The target is a response regulator receiver domain from Pseudomonadota, a type of signaling domain that is typically switched by phosphorylation of an aspartate. Its sequence is:
MPMDASPNHVARLTGKRVLVVEDEALVSMLIEDELRDAGAEVVGPAISVDDALRLVETAATAGGISAAVLDINLDGQHVAPVADQLAALNVPFLFATGYGANYDVGGHGAVPVVQKPFDLEQLVATVEALACASTRR

The binder is a nanobody, a single antibody domain that reaches its target mainly through three loops, CDR1, CDR2 and CDR3. The starting design is:
QVQLQESGGGLVQAGGSLRLSCAASGNMHFGENSGWYRQAPGKEREFVAGISDYWAKMADSVKGRFTISRDNAKNTVYLQMNSLKPEDTAVYYCAATIPDRMFMYWGQGTQVTVSS

Predicted starting complex, target first:
């Protein structure tokens, strides 16, 4: 099937595996629904830093991770260790934040940031750009 | 202004069943994500069940015993609670989100007490 000319075509993330790190279950379900509607397979969701680190490790043997969505604040925990591990594996990611531009991301200042409350289409488009850019790494 | 109103709580013996209902008013429609949380005395509020247009998610502690469902025409979400245990004793809260937003609406809670 040729690609749909519409920029909102639901197959935009077909074949991509996206990690979601979000501790609020109803919010993670909303993100998961939009990613799955776009054709992605969702890894997780992870609800803590420790849970996310374990998922990143095991996903390497289950097809890897194409991109990740990281909530900066996980129940008062800093997400930087997860970002460090993803960077070491050349997995692209974005940060989601409810606190504006001021956050400690542990040296990952060039990573895209999506401000909560966020536009879900903007989230999907950002994930698409990350997951579809380059696989050289 | 959106309000969530829970009903159906009460006292029940272990092994029994209850059905909780949550009706939304105002401009809210349960076509988005909605669900149930609970808080036992001295504990943190925890997720119990959620439902969207696509799927339902149950906490591991209630999987196989509780079922979540939704009636969009009545703007109501339900939690069917079977095989109740004393550990299920808590205040149960209805919650919902709106598309494109992180804002959560909460009900005032309904007490469920499971006696041994």
């Amino acid at each position: 099937m040729p690609m749909d000319a519409s920029p909102n075509h639901v197959a935009r993330l077909t074949g991509k595996r996206v990690l979601v790190v979000e501790d609020e279950a109803l919010v993670s379900m909303l993100i998961e629904d939009e990613l799955r509607d776009a054709g992605a397979e969702v890894v997780g969701p992870a609800i803590s830093v420790d849970d996310a680190l374990r998922l990143v490790e095991t996903a390497a043997t289950a097809g890897g991770i194409s991109a990740a969505v990281l909530d900066i604040n996980l129940d008062g925990q800093h997400v930087a260790p997860v970002a460090d591990q993803l960077a070491a594996l050349n997995v692209p990611f974005l940060f989601a934040t409810g606190y504006g531009a001021n956050y400690d991301v542990g040296g990952h200042g060039a990573v895209p940031v999506v401000q909560k409350p966020f536009d879900l289409e903007q989230l999907v488009a950002t994930v698409e750009a990350l997951a579809c850019a380059s696989t050289r790494r | 202004q959106v309000q969530l109103q829970e009903s159906g709580g009460g006292l029940v013996q272990a092994g029994g069943s209850l059905r909780l209902s949550c009706a939304a008013s105002g401009n809210m429609h349960f076509g988005e994500n909605s669900g149930w949380y609970r808080q036992a005395p001295g504990k943190e509020r925890e997720f119990v069940a959620g439902i969207s247009d696509y799927w339902a998610k149950m906490a591991d502690s209630v999987k196989g015993r509780f079922t979540i469902s939704r009636d969009n025409a009545k703007n109501t979400v339900y939690l069917q609670m079977n095989s109740l245990k004393p550990e299920d004793t808590a205040v149960y809260y209805c919650a919902a989100t709106i598309p494109d937003r992180m804002f959560m609406y909460w009900g005032q809670g309904t007490q469920v007490t499971v006696s041994s």

Residues are numbered sequentially along each chain as shown, not by an antibody scheme. Every structure and every outcome below is a prediction model's opinion of the interface, not a laboratory measurement.

The starting design sits on a target helix running from about A25 to D37, and on a nearby stretch from K116 to L120. This surface mixes greasy residues (L26, V27, M29, L30, F118, L120) with acidic ones (E24, E32, D33, E34, D37, D119). In CDR1, binder N33 hydrogen-bonds to the backbone of L26 and touches M29 and L30. In CDR2, S52 and W55 hydrogen-bond to D33, W55 also covers M29 and E32, Y54 rests against D33, and K57 lies along M29. In CDR3, T97 meets L26, R101 meets P117, M102 reaches V27, K116 and F118, and M104 touches E24 and L26. D100 sits near D119, a pairing of like charges. From the framework, Y37 bonds to E24 and F47 covers A25. Each candidate below changes the best design so far, called the reference.

The first candidate carries N33Y/G35S, both in CDR1. The predicted binding outcome for N33Y/G35S, with the reference as the point of comparison, is a large loss. In the reference, N33 holds the L26 backbone and G35 sits close to L26 without adding much. The model finds no dependable placement for the variant, so its new contacts cannot be read. Tyrosine is much larger than asparagine, and crowding against the helix is a plausible reason, though G35S may share the blame. The reference stays.

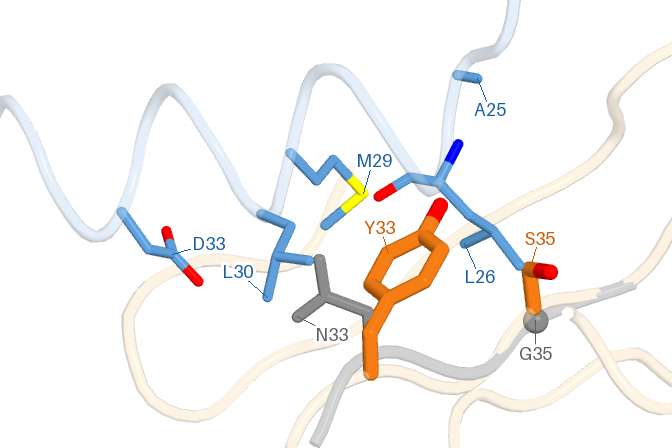
N33Y and G35S overlaid on the earlier design's pose, near target residues A25, L26, M29, L30 and D33, with old side chains gray, new ones orange and the target blue. The close-ups each come from a single predicted structure, whose polar contacts are dashed; the text counts only contacts that most of the models share.

The next candidate pairs N33W in CDR1 with D100N in CDR3. The N33W/D100N mutation is predicted to compromise affinity for the target severely. N33 loses its reliable place on L26, M29 and L30, and again no trustworthy pose replaces it. D100N removes a negative charge beside the target's D119, which might have been expected to help, but any such benefit does not show in the combination. Tryptophan's bulk at 33 may be the problem. The reference is unchanged.

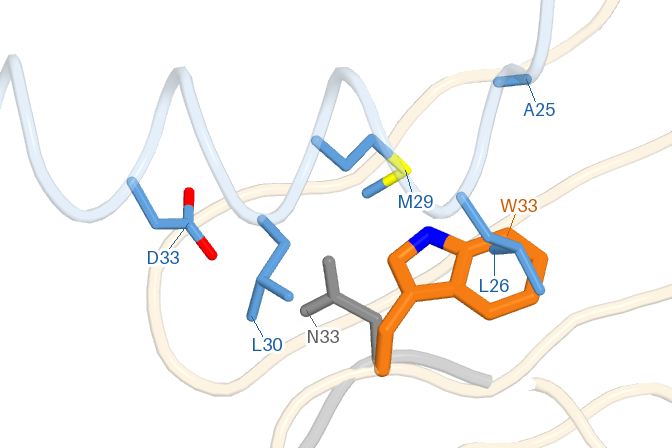
N33W overlaid on the earlier design's pose, near target residues A25, L26, M29, L30 and D33.

Next comes G35A/Y54L/K57R, one mutation in CDR1 and two in CDR2. The binder with G35A/Y54L/K57R underperforms the reference by a wide margin, in the model's estimate. Before the change, Y54 rests on D33 and K57 on M29; afterward, the model commits to no pose. Y54L swaps a polar aromatic for a purely greasy side chain beside an acid, which may suit D33 poorly. K57R keeps the positive charge, but nothing here separates the three effects. The reference carries on.

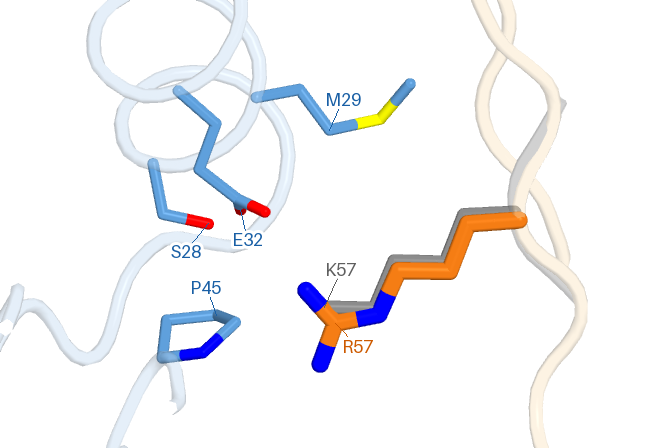
K57R overlaid on the earlier design's pose, near target residues S28, M29, E32 and P45.

The candidate S34G/I98V/R101I has one mutation in CDR1 and two in CDR3. The predicted binding outcome for S34G/I98V/R101I, with the reference as the point of comparison, is a wash. Position 34 grazes L26 before and after, and position 98 has no lasting contact either way. I101 still covers P117, as R101 did, while N33 gives up its contact with M29. The likely reading is that P117 accepts a greasy side chain as readily as the long arm of arginine. With no predicted advantage, the mutations are not kept.

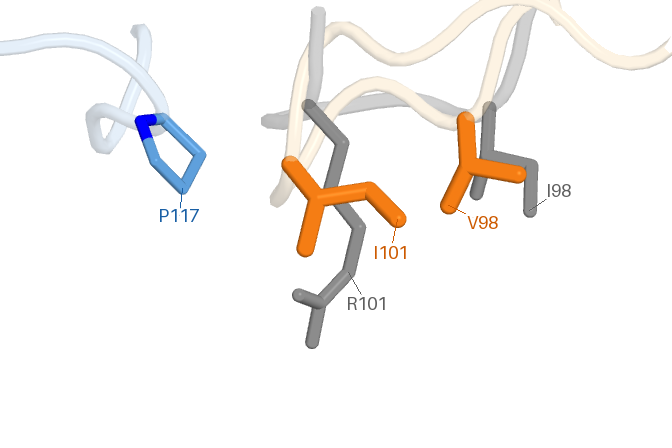
R101I and I98V near target residue P117.

The candidate N33G/S34G/D100E changes two neighbors in CDR1 and one residue in CDR3. The N33G/S34G/D100E mutation is predicted to compromise affinity for the target, again by a large margin. Glycine has no side chain with which to replace N33's bond to L26 or its contacts with M29 and L30, and that is a reasonable suspect. S34G also appeared in the previous, neutral candidate, so it is a less likely culprit. D100E keeps the negative charge near D119, and its share is unknown. The pose is unreliable and the reference stands.

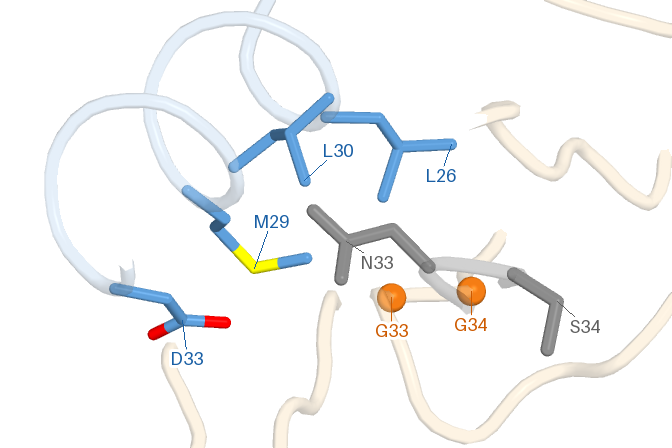
N33G and S34G near target residues L26, M29, L30 and D33.

The candidate T97I/P99R works entirely in CDR3. The binder with T97I/P99R outbinds the reference, by the model's prediction. T97 touches only L26; I97 reaches L26, V27 and L30. P99 has no steady contact, and R99 merely grazes L120. Elsewhere, M102 gains L120 but loses V27, and N33 loses M29. The larger, greasier side chain at 97 probably suits this oily patch, though the two mutations were not tested apart. Both are carried forward in the new reference.

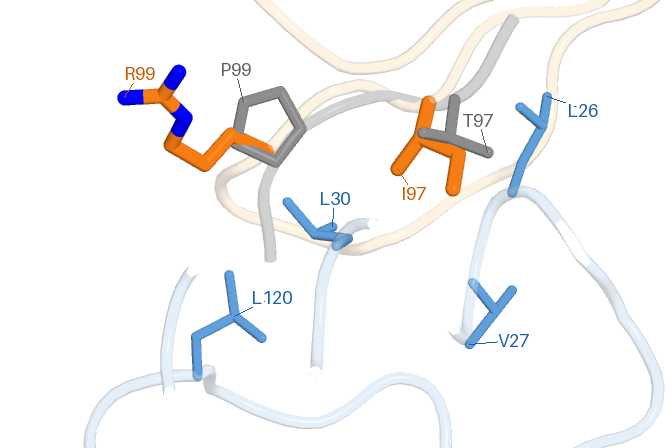
T97I and P99R near target residues L26, V27, L30 and L120.

On that reference, the candidate G31I/E32R/A56T alters two CDR1 positions and one in CDR2. The predicted binding outcome for G31I/E32R/A56T, with the reference as the point of comparison, is a wash. The contacts alone look promising: E32 touches nothing lasting, whereas R32 lies on L30 and forms a salt bridge with E34, positive against negative. I31 finds no steady partner, and T56 only brushes M29. The contacts do not explain why the added salt bridge brings no predicted benefit. None of the three is kept.

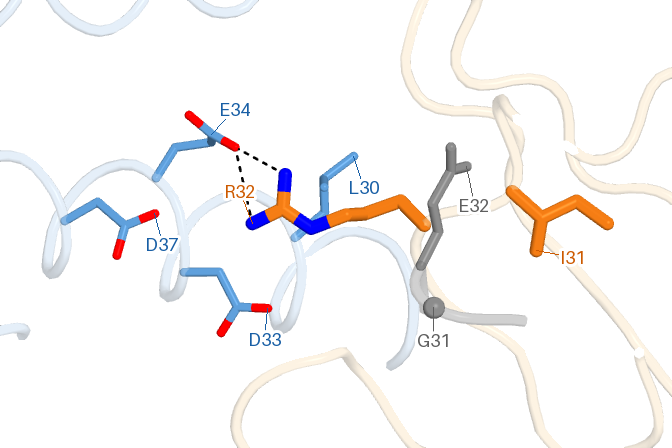
E32R and G31I near target residues L30, D33, E34 and D37.

The candidate E32R/S52T/M102T puts one mutation in each CDR. The E32R/S52T/M102T mutation is predicted to boost affinity for the target. R32 again pairs with E34 and covers L30. T52 keeps the hydrogen bond to D33 and adds contact with M29. T102 gives up M102's contacts with L30 and I31, but meets V27, F118 and L120 and hydrogen-bonds to the F118 backbone. Elsewhere, D100 and L120 now bond backbone to backbone, and R101 bonds to the backbone of P117. Small side chains that are both polar and greasy may suit this mixed surface, but the credit cannot be divided. All three mutations enter the reference.

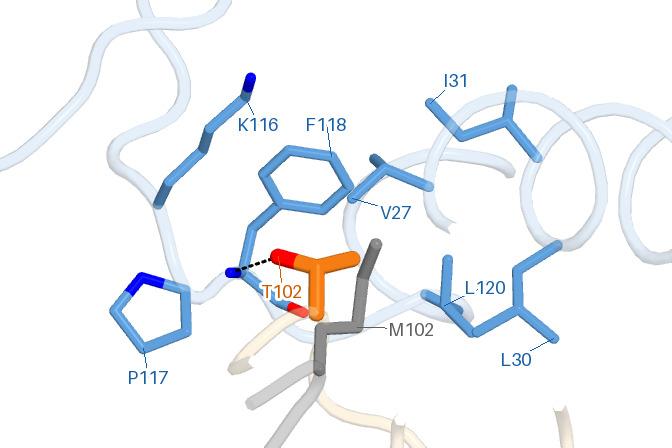
M102T near target residues V27, L30, I31, K116, P117, F118 and L120.

The candidate N33M/G50H/W55T spans CDR1 and CDR2. The binder with N33M/G50H/W55T underperforms the reference by a large predicted margin. W55 had covered M29 and E32 and bonded to D33, N33 had held L26, and G50 had sat close to L26 and M29. No dependable pose remains. Threonine is far smaller than tryptophan and could hardly cover the same surface, which may contribute, but histidine's bulk at 50 or methionine's length at 33 could matter too. The reference is retained.

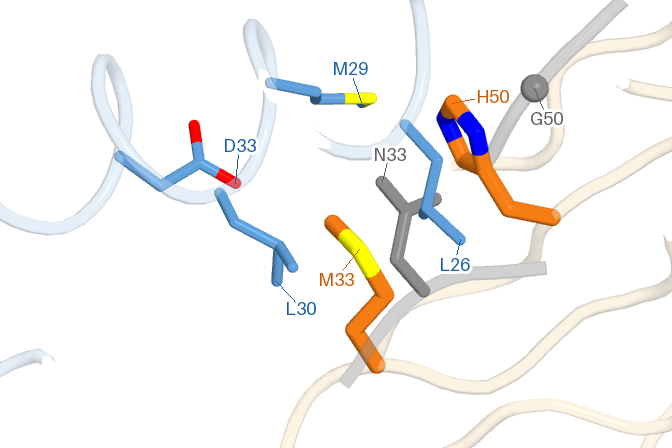
N33M and G50H near target residues L26, M29, L30 and D33.

The candidate R32W/W55F/R101H changes one residue in each CDR. The predicted binding outcome for R32W/W55F/R101H, with the reference as the point of comparison, is a loss. W32 finds no steady contact, so the salt bridge from position 32 to E34 disappears, although R99 forms one with E34 instead. F55 still covers M29 and E32 but loses the bond to D33. H101 only grazes P117 and loses the backbone bond there. The likeliest common thread is lost polar contact, with no way to rank the three. The reference remains.

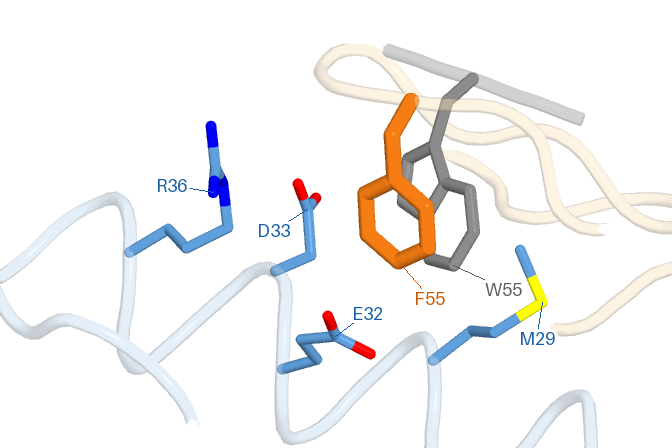
W55F near target residues M29, E32, D33 and R36.

The candidate N33V/I97L/D100Y has one mutation in CDR1 and two in CDR3. The N33V/I97L/D100Y mutation is predicted to spare affinity for the target. V33 gives up the bond to the L26 backbone but covers L26, M29 and L30. L97 touches the same three residues as I97, and Y100 keeps the backbone pairing with L120. R101 loses its bond to P117. Greasy contact from valine may offset the lost hydrogen bond at 33. A tie does not displace the reference.

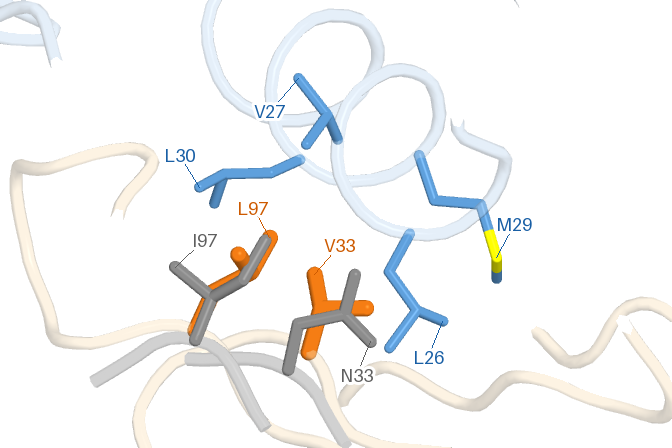
I97L and N33V near target residues L26, V27, M29 and L30.

The candidate G35L/G50V/T102N touches all three CDRs. The binder with G35L/G50V/T102N underperforms the reference badly, the model predicts. G35 and G50 both lie close to L26, where there may be little room for larger side chains. T102 had met V27, F118 and L120 and bonded to the F118 backbone; N102 is polar but lacks threonine's methyl group. With no reliable pose, the causes stay tangled. The reference holds.

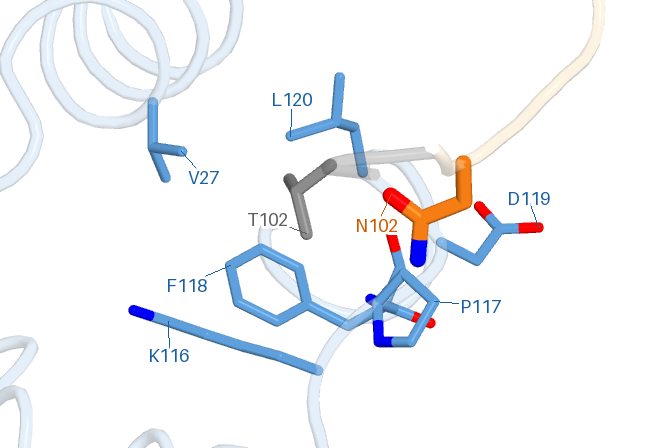
T102N overlaid on the earlier design's pose, near target residues V27, K116, P117, F118, D119 and L120.

The candidate H29S/G31I/N33V lies wholly in CDR1. The predicted binding outcome for H29S/G31I/N33V, with the reference as the point of comparison, is a gain. Neither position 29 nor position 31 has a lasting contact before or after. V33 loses the L26 backbone bond but covers both L26 and M29. Valine's compact, greasy side chain probably suits these neighbors, yet N33V was only neutral in its earlier company, so the gain cannot be assigned to it alone. All three mutations join the reference.

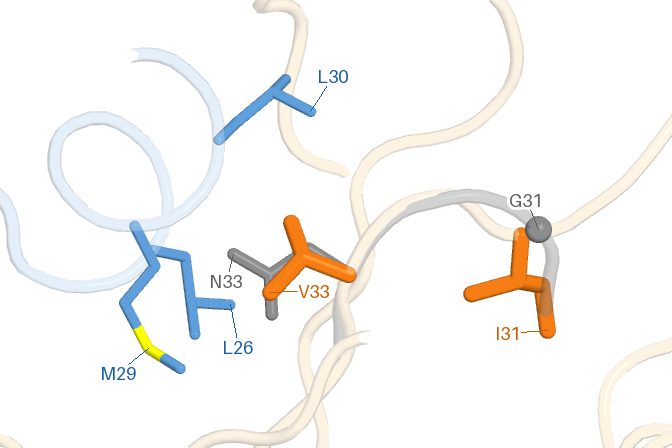
N33V and G31I near target residues L26, M29 and L30.

The candidate Y54R/I97L/F103N has one mutation in CDR2 and two in CDR3. The Y54R/I97L/F103N mutation is predicted to compromise affinity for the target. R54 forms salt bridges with D33 and D37, and L97 repeats I97's contacts. Against that, F103 leaves P117 and N103 finds nothing steady, T52 loses its bond to D33, and T102 loses V27. Trading a greasy aromatic for a small polar group beside proline is a plausible cost, and the new charge pairs evidently do not make up the total. The reference stays put.

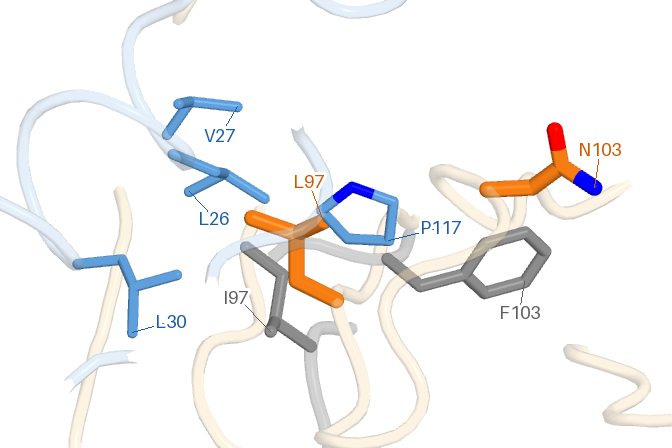
I97L and F103N near target residues L26, V27, L30 and P117.

The candidate S34Q/Y54W/D100G places one mutation in each CDR. The binder with S34Q/Y54W/D100G underperforms the reference, according to the model. Q34 grazes L26 just as S34 did. W54 only skims D33, where Y54 had rested firmly. G100 loses the backbone pairing with L120, even though it removes a negative charge near E34, and F103 drops off P117. Glycine's flexibility may loosen the loop here, but W54 is an equally open suspect. The reference is kept.

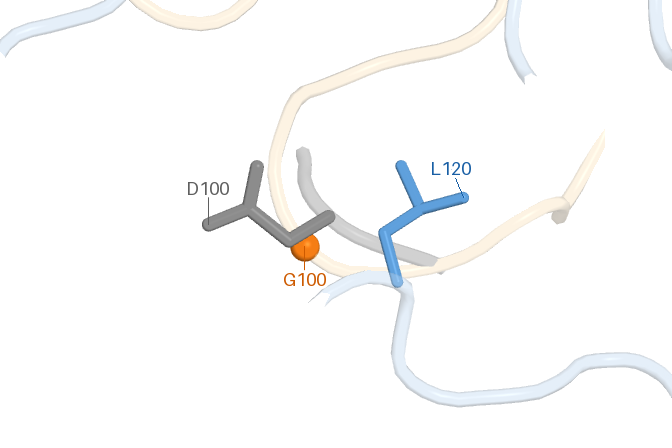
D100G near target residue L120.

The candidate A95F/F103L lies in CDR3. The predicted binding outcome for A95F/F103L, with the reference as the point of comparison, is a large loss. A95 sits close to L26 and F103 covers P117; the variant has no dependable pose. Phenylalanine is far bulkier than alanine, so crowding at 95 is a fair suspicion, while the smaller change at 103 may add to it. The reference is not replaced.

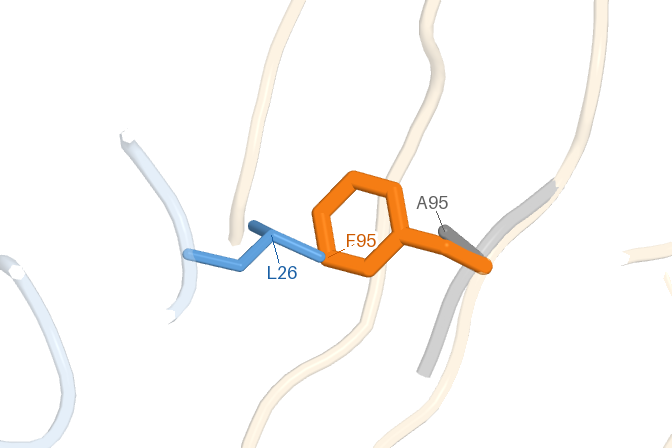
A95F overlaid on the earlier design's pose, near target residue L26.

The best design overall is therefore the reference that gained H29S/G31I/N33V, on top of T97I/P99R and E32R/S52T/M102T. It is predicted to bind far better than the starting design, with a confidently modeled interface. Its sequence is:
QVQLQESGGGLVQAGGSLRLSCAASGNMSFIRVSGWYRQAPGKEREFVAGITDYWAKMADSVKGRFTISRDNAKNTVYLQMNSLKPEDTAVYYCAAIIRDRTFMYWGQGTQVTVSS

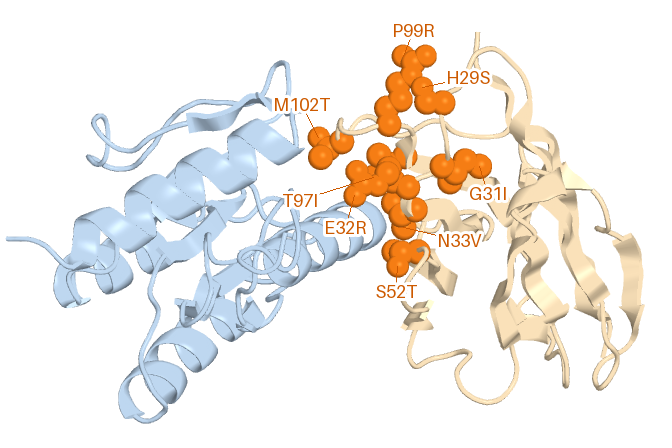
The whole final complex, with the target in pale blue, the binder in pale orange and the side chains that differ from the start as orange spheres.

For this target, the predictions favor a binder that covers the greasy face of the helix and also answers its acids. At 33, compact valine looks suitable against L26 and M29, while tyrosine, tryptophan, methionine and glycine all appeared in large predicted losses, always in company. At 97, a branched greasy side chain suits L26, V27 and L30; leucine makes the same contacts as isoleucine but never came with a gain. At 102, threonine serves V27 and F118, and the one asparagine tried there fell in a failing combination.

For the acids, the predictions favor threonine at 52 and tryptophan at 55, both bonded to D33, and arginine at 32 facing E34, although that salt bridge did not guarantee a gain. Tyrosine is best left at 54, since leucine, arginine and tryptophan all came with losses. Phenylalanine at 103 looks worth keeping against P117, while 101 tolerated isoleucine in one combination.

The main thing to avoid is bulk where the binder passes close to L26: every candidate that enlarged G35, G50 or A95 fell far behind. Nor should the like charges around D100 invite a quick fix, because no replacement there came with a predicted gain. Most mutations were tried in groups, so these are leanings to test one at a time, not settled rules.